Our target is a DUF3127 domain-containing protein, possibly a single domain of it: MEVSGSIKKIGDTQQVTASFSKRELVVTTEEQYPQHLMIEFVQDKTSLLDSYSPGDKVTVGINLRGREWTSPQNEVKYFNSIQGWRIEKVGAQGGDPSSNGAAPAAPPMAPMDEEDDDLPF

We begin with a 70-residue helical minibinder: SGLAEKILEKMMEIGKKGGTKDDFYKLFAEVLKENPKEKAVVDDFKEAVEKAKDLEDALQTADLIAFAYS

Predicted starting complex, target first:
């Protein structure tokens, strides 16, 4: 899945934990009603943003991520995020609409598969 | 990614029951005992709980960590 637009903001790298970092990218879409999308880049993906600046026109490879959770008050809530895994300047793919130009596959979302490790409680 | 997702699911269950930070630390101790080679994964979740402002913040950070290991 991809989104295209102009870079509105590139955040600084945030150290969420000692070993886990993230970076926020805001892209403004070039639609009739522009949307301001915050896209997260995590771990090794944070460096993908190093060569970009606000105002750059880009296409961003994304995964939509959502998780349902229930509060102690029995309220159902959602964590939604847009996860970035690739970024290119507009024109990197060429302007030709190709019938065999499948978009690069997004990285797998966290699979429902479990490792063989048992986690007794 | 399987272990991280399992940790997150158990954290979600604890949170639903109104668990405290101590309940999360007990979970992490159990997971580490059963998976001693996965200390780095467990420590990320532990630090997320230690730094969290509240339950929602802890779970939101844990969700992002689980994704990063996927």
């Amino acid at each position: 899945m991809e989104v295209s637009g102009s870079i509105k903001k590139i955040g600084d790298t945030q150290q969420v934990t000692a070993s886990f970092s993230k970076r926020e990218l805001v892209v403004t879409t070039e639609e009739q009603y522009p949307q301001h999308l915050m896209i997260e880049f995590v771990q090794d993906k944070t460096s993908l943003l190093d060569s970009y600046s606000p105002g750059d026109k880009v296409t961003v490879g994304i995964n939509l991520r959502g998780r349902e959770w229930t509060s102690p008050q029995n309220e159902v809530k959602y964590f939604n995020s847009i996860q970035g895994w690739r970024i290119e300047k507009v024109g990197a793919q060429g302007g030709d609409p190709s019938s065999n130009g499948a978009a690069p596959a997004a990285p797998p979302m966290a699979p429902m598969d479990e490792e063989d490790d048992d986690l007794p409680f | 990614s399987g272990l991280a997702e399992k940790i997150l699911e158990k954290m979600m269950e604890i949170g639903k029951k109104g668990g405290t930070k101590d309940d999360f630390y007990k979970l992490f101790a159990e997971v580490l005992k059963e998976n001693p080679k996965e200390k780095a994964v467990v420590d990320d979740f532990k630090e997320a709980v230690e730094k969290a402002k509240d339950l929602e913040d802890a779970l939101q950070t844990a969700d992002l960590i689980a994704f990063a290991y996927s």

The binder's helix 4 lies across the target's strands, setting L59 against target W69 and F79, D63 against target R65 and R67, and L64 against target F20 and V42. Helix 1 meets the target around R67 and W69, while helix 3 reaches target T17, A18 and S19. All structures and binding effects here are computed, not measured, and may be mistaken.

Each design is made from, and compared with, the best so far, called the reference. Residues belong to the binder unless marked as the target's.

## Design 1

What happens with M to I at position 12 and D to L at position 63?

Prediction: The pair is strongly deleterious. L63 cannot form aspartate's salt bridges with target R65 and R67, and I12 keeps target W69 but loses R67 and F79. Either loss could explain the result.

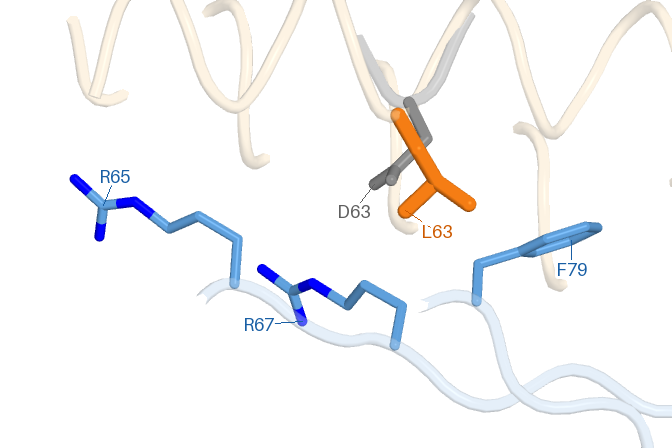
D to L at position 63 beside target R65, R67 and F79, with the old side chain gray, the new one orange and target residues blue. These views use one predicted model apiece and draw its polar contacts as dashes; some don't hold up in repeat predictions, and the text doesn't count them.

## Design 2

How about K to S at position 16 with Q to K at position 60?

Prediction: This is beneficial and becomes the reference. Where lysine rested against target T70, serine hydrogen-bonds to that residue's backbone and to target W69, which also bonds to the M12 backbone. Position 60 stays against target F79. The new bonds are the likely cause, though neither mutation is tested alone.

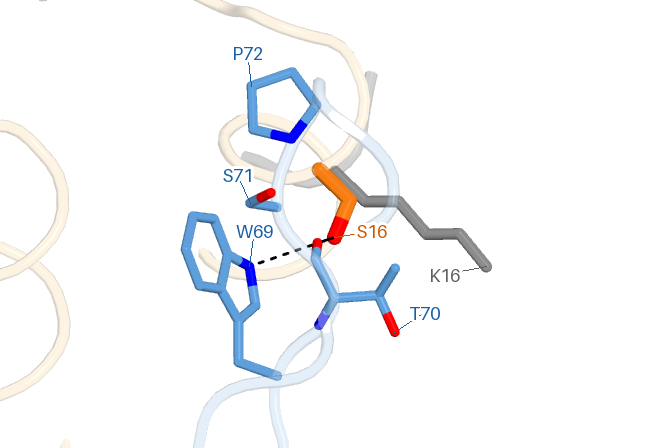
K to S at position 16, near target W69 and T70.

## Design 3

What follows from K to W at position 60 and D to E at position 63?

Prediction: The effect is strongly deleterious. W60 still meets target F79, and E63 retains the salt bridges to target R65 and R67 but stops packing against R67. Perhaps the longer acid or the bulky ring fits poorly.

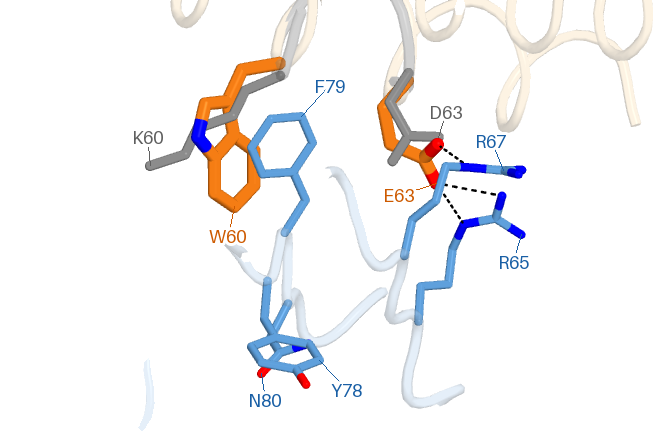
K to W at position 60 and D to E at position 63, with target R65, R67 and F79.

## Design 4

Do K to R at position 46 and F to Y at position 67 matter?

Prediction: They are neutral, so the reference stands. Neither residue at 46 steadily touches the target, and tyrosine's ring lies against target V42, R65 and Q83 as phenylalanine's does.

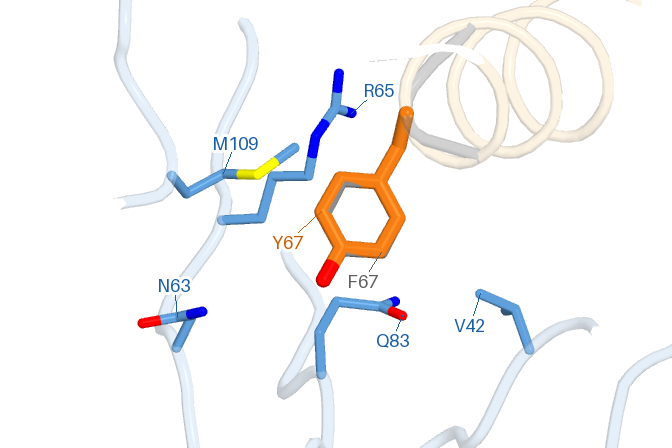
F to Y at position 67 near target V42, R65 and Q83, with the old binder overlaid on the new pose.

## Design 5

And S to V at position 16 with L to V at position 64?

Prediction: This is strongly deleterious. No reliable binding arrangement emerges, so explanations are tentative. Valine lacks the hydroxyl S16 offers target W69 and T70, and has less reach than L64 toward target F20 and V42.

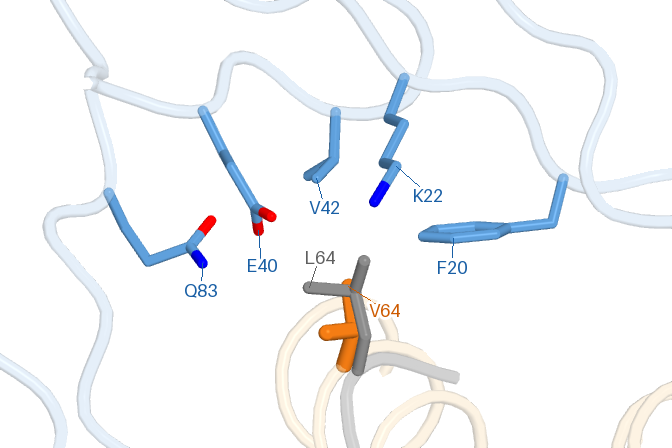
L to V at position 64, beside target F20 and V42.

## Design 6

What would you expect from V to I at position 42 and A to G at position 68?

Prediction: The pair is beneficial, and both mutations are kept. Position 42 has no lasting target contact either way. Without alanine's methyl group against target F20, G68 only grazes target F20 and V42. The binder shifts, bringing L55 against target P72, but the contacts offer no clear explanation.

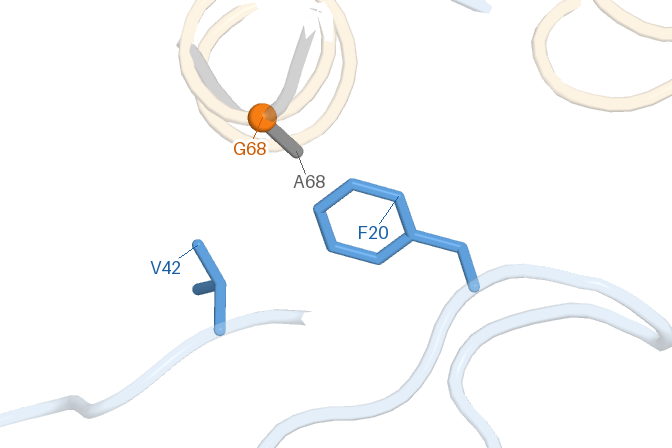
A to G at position 68 near target F20 and V42, with the old binder overlaid on the new pose.

## Design 7

How do G to A at position 15 and F to Y at position 67 fare?

Prediction: Together they are deleterious. Y67 gains a hydrogen bond to target N63, but M12 and S16 lose theirs around target W69 and T70. Position 15 only brushes the target, yet its added methyl may displace helix 1.

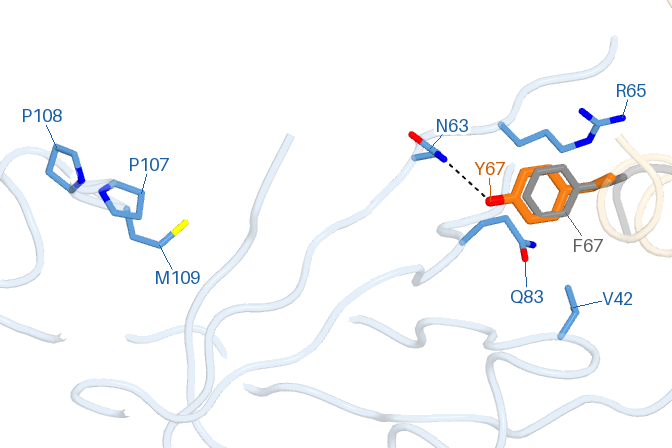
F to Y at position 67, with target N63, R65 and Q83.

## Design 8

What about A to I at position 40 and D to T at position 54?

Prediction: The result is neutral, and neither is kept. I40 gains a glancing contact with target S19, while T54 gives up one with target F121. Both positions seem peripheral.

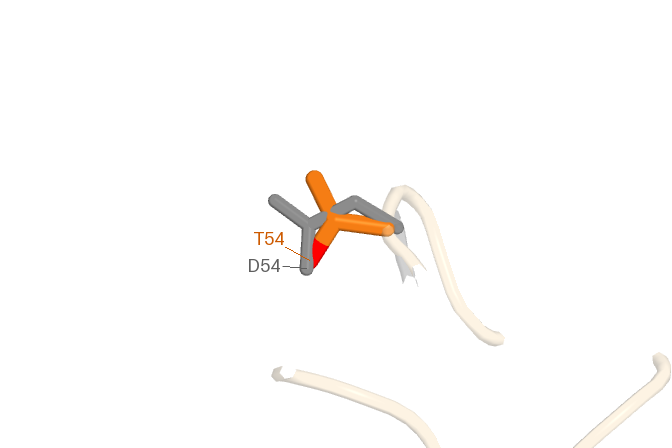
D to T at position 54, with the old binder overlaid on the new pose and no target residue near enough to draw.

## Design 9

Where do S to I at position 16 and V to M at position 49 lead?

Prediction: They are strongly deleterious. I16 leans on target W69, but the hydrogen bonds from positions 12 and 16 vanish, and M49 loses a faint contact with target F121. Nonpolar contact seems a poor substitute for those bonds.

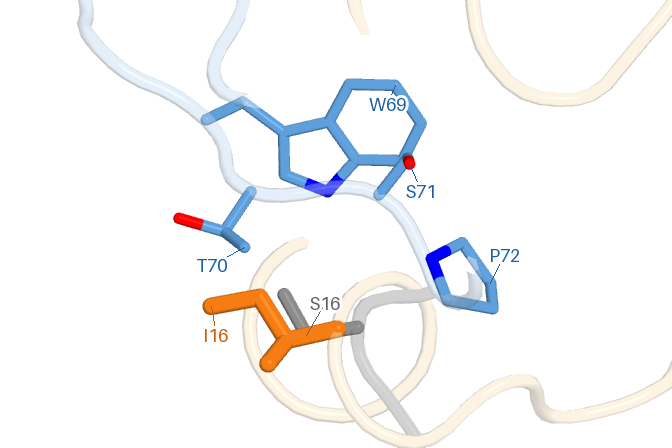
S to I at position 16, beside target W69 and T70.

## Design 10

What comes of D to Y at position 63 and I to W at position 65?

Prediction: This design is strongly deleterious. Y63 exchanges salt bridges with target R65 and R67 for hydrogen bonds to the backbone of target R65 and G66. W65 leaves target F20 for V16 and T17, and F67 loses target V42 and Q83. The larger rings may unseat helix 4.

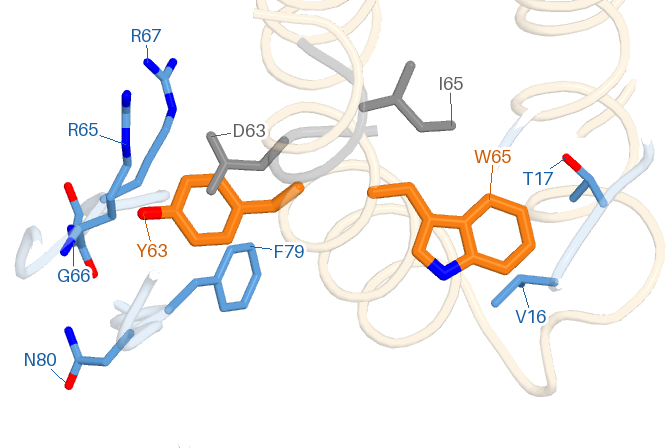
D to Y at position 63 and I to W at position 65, with target V16, T17, R65 and R67.

## Design 11

What if we make S to K at position 16 and F to D at position 67?

Prediction: The combination is deleterious. K16 rests on target T70 without serine's hydrogen bonds. D67 gains a salt bridge to target R65 but loses target V42 and A106, so the added charge pair apparently cannot cover the losses.

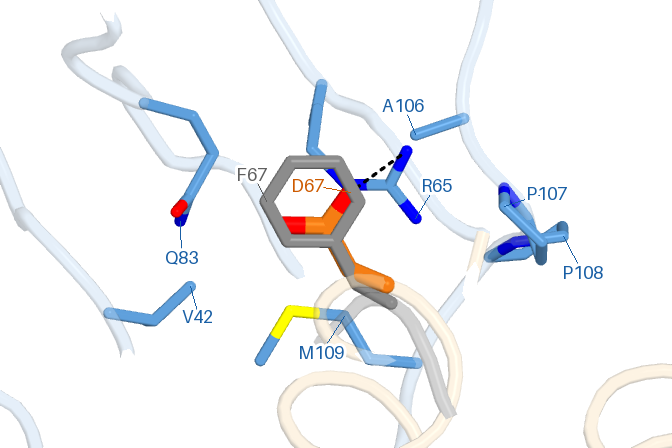
F to D at position 67, near target V42, R65 and A106.

## Design 12

How does K to G at position 37 combine with F to Y at position 67?

Prediction: The outcome is neutral, leaving the reference unchanged. Loop position 37 makes no stable target contact before or after, and Y67 preserves the ring's packing against target V42, R65 and Q83.

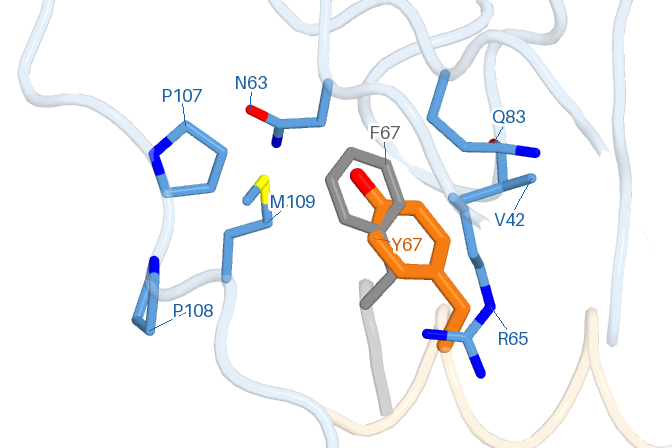
F to Y at position 67, beside target V42, R65 and Q83.

## Design 13

What do L to M at position 8 and K to E at position 60 do?

Prediction: They are neutral and are not retained. M8 keeps target R67 while losing A110, and E60 still touches target F79. The charge at 60 may matter little, since either side chain offers methylene groups to that ring.

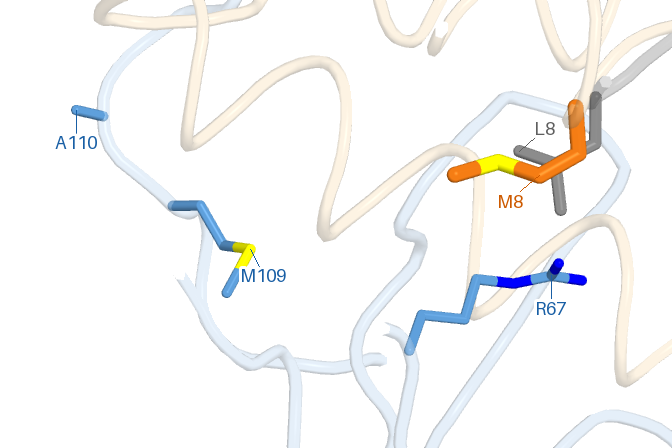
L to M at position 8, near target R67 and A110.

## Design 14

What of E to D at position 9 with F to Y at position 67?

Prediction: This pair is beneficial and gives a new reference. Unlike E9, D9 forms a salt bridge with target R67, despite lying near negatively charged target D113. D63 releases target R67 and settles against target R65, which E5 now bridges too. Y67 hydrogen-bonds to target N63. Because tyrosine brings no gain in earlier pairings, the rearranged charges plausibly contribute.

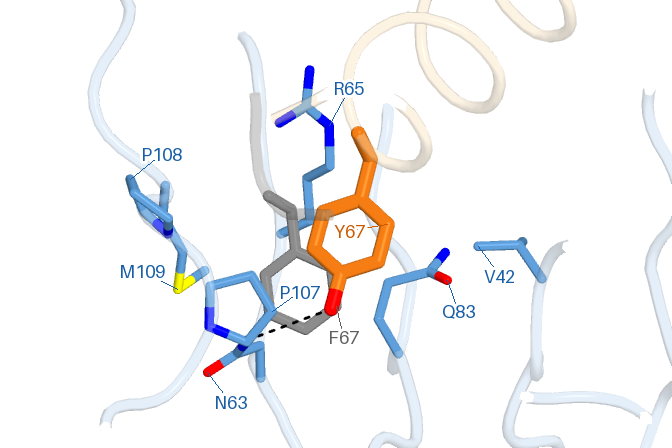
F to Y at position 67, with target V42, N63 and R65.

## Design 15

How would you judge L to Q at position 8 and L to W at position 59?

Prediction: The mutations are deleterious. Q8 replaces packing against target R67 with a hydrogen bond. W59 keeps target W69 and F79, but L55 loses target P72. Lost nonpolar contact or crowding could be responsible.

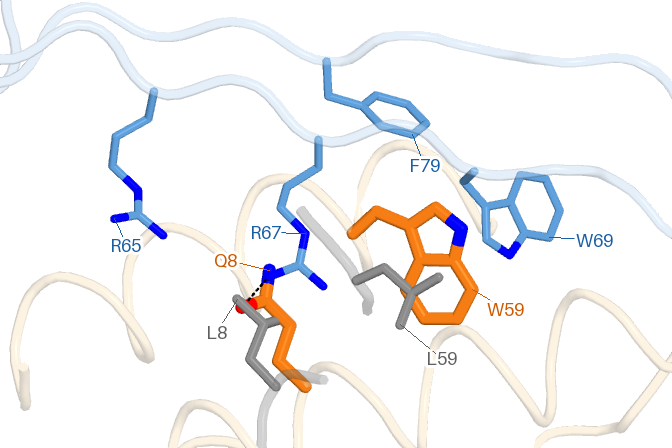
L to Q at position 8 and L to W at position 59, among target R67, W69 and F79.

## Design 16

What happens with E to S at position 47 and Y to N at position 67?

Prediction: The effect is deleterious. S47 still touches target T17 but loses the hydrogen bond to target A18's backbone. N67 retains only target R65, which loses its salt bridges to E5 and D63. Both replacements may be too short.

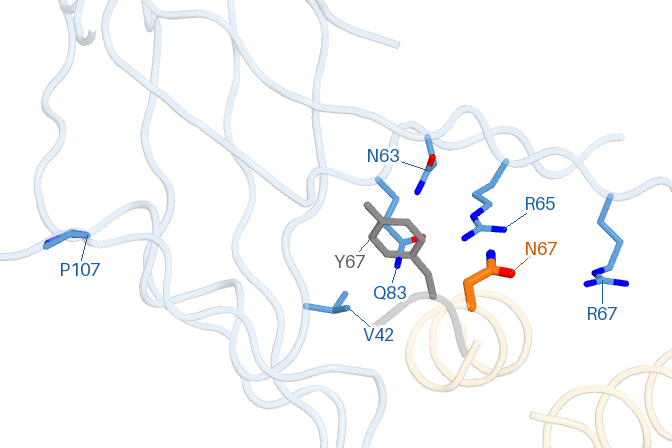
Y to N at position 67, near target V42, N63, R65 and Q83.

## Design 17

And E to Q at position 5 with E to R at position 47?

Prediction: These are strongly deleterious. Uncharged Q5 gives up the salt bridges to target R65 and R67, and D9 loses its bridge too. R47 keeps target T17 but not the bond to target A18. Removing acid beside the target's arginines probably contributes.

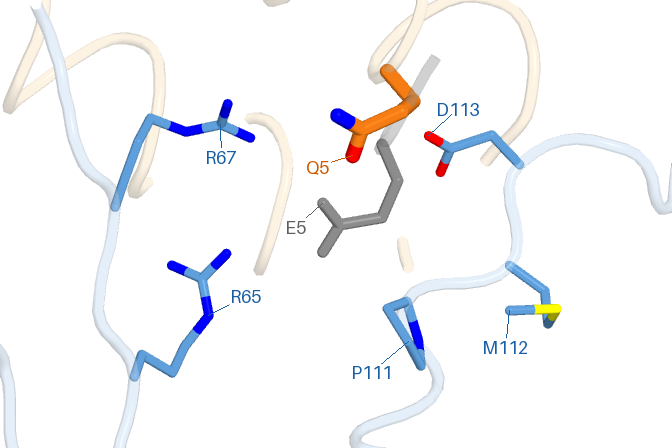
E to Q at position 5, beside target R65 and R67.

## What the target asks for

Design 14 is the best overall, predicted to bind far better than the start: SGLAEKILDKMMEIGSKGGTKDDFYKLFAEVLKENPKEKAVIDDFKEAVEKAKDLEDALKTADLIAYGYS

It carries D9, S16, I42, K60, Y67 and G68.

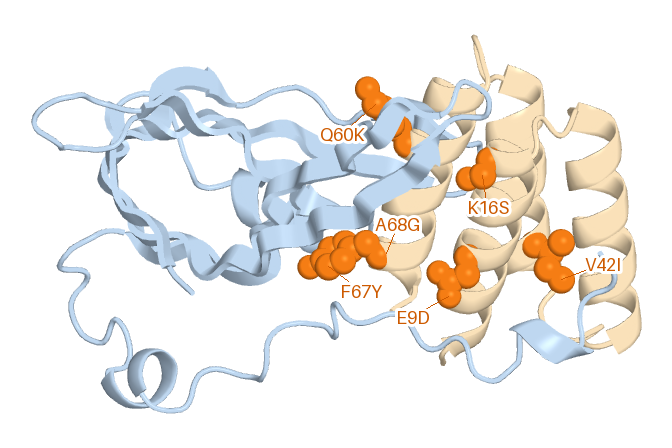
The final complex, with the target pale blue, the binder pale orange and side chains that differ from the start as orange spheres.

Since mutations come in pairs, preferences at single positions are inferences. The predictions favor acids at 5, 9 and 63 facing target R65 and R67, with aspartate in particular at 63. They favor a small hydrogen-bonding serine at 16 beside target W69 and T70, and a glutamate at 47 that reaches target A18's backbone.

For packing, they favor M12 and L59 against target W69 and F79, L8 against target R67, L64 and I65 against target F20, and an aromatic ring at 67 over target V42, R65 and Q83. They argue against removing the interface acids, putting valine, isoleucine or lysine at 16, shrinking 67 to a small polar residue, or adding tryptophan at 59, 60 or 65.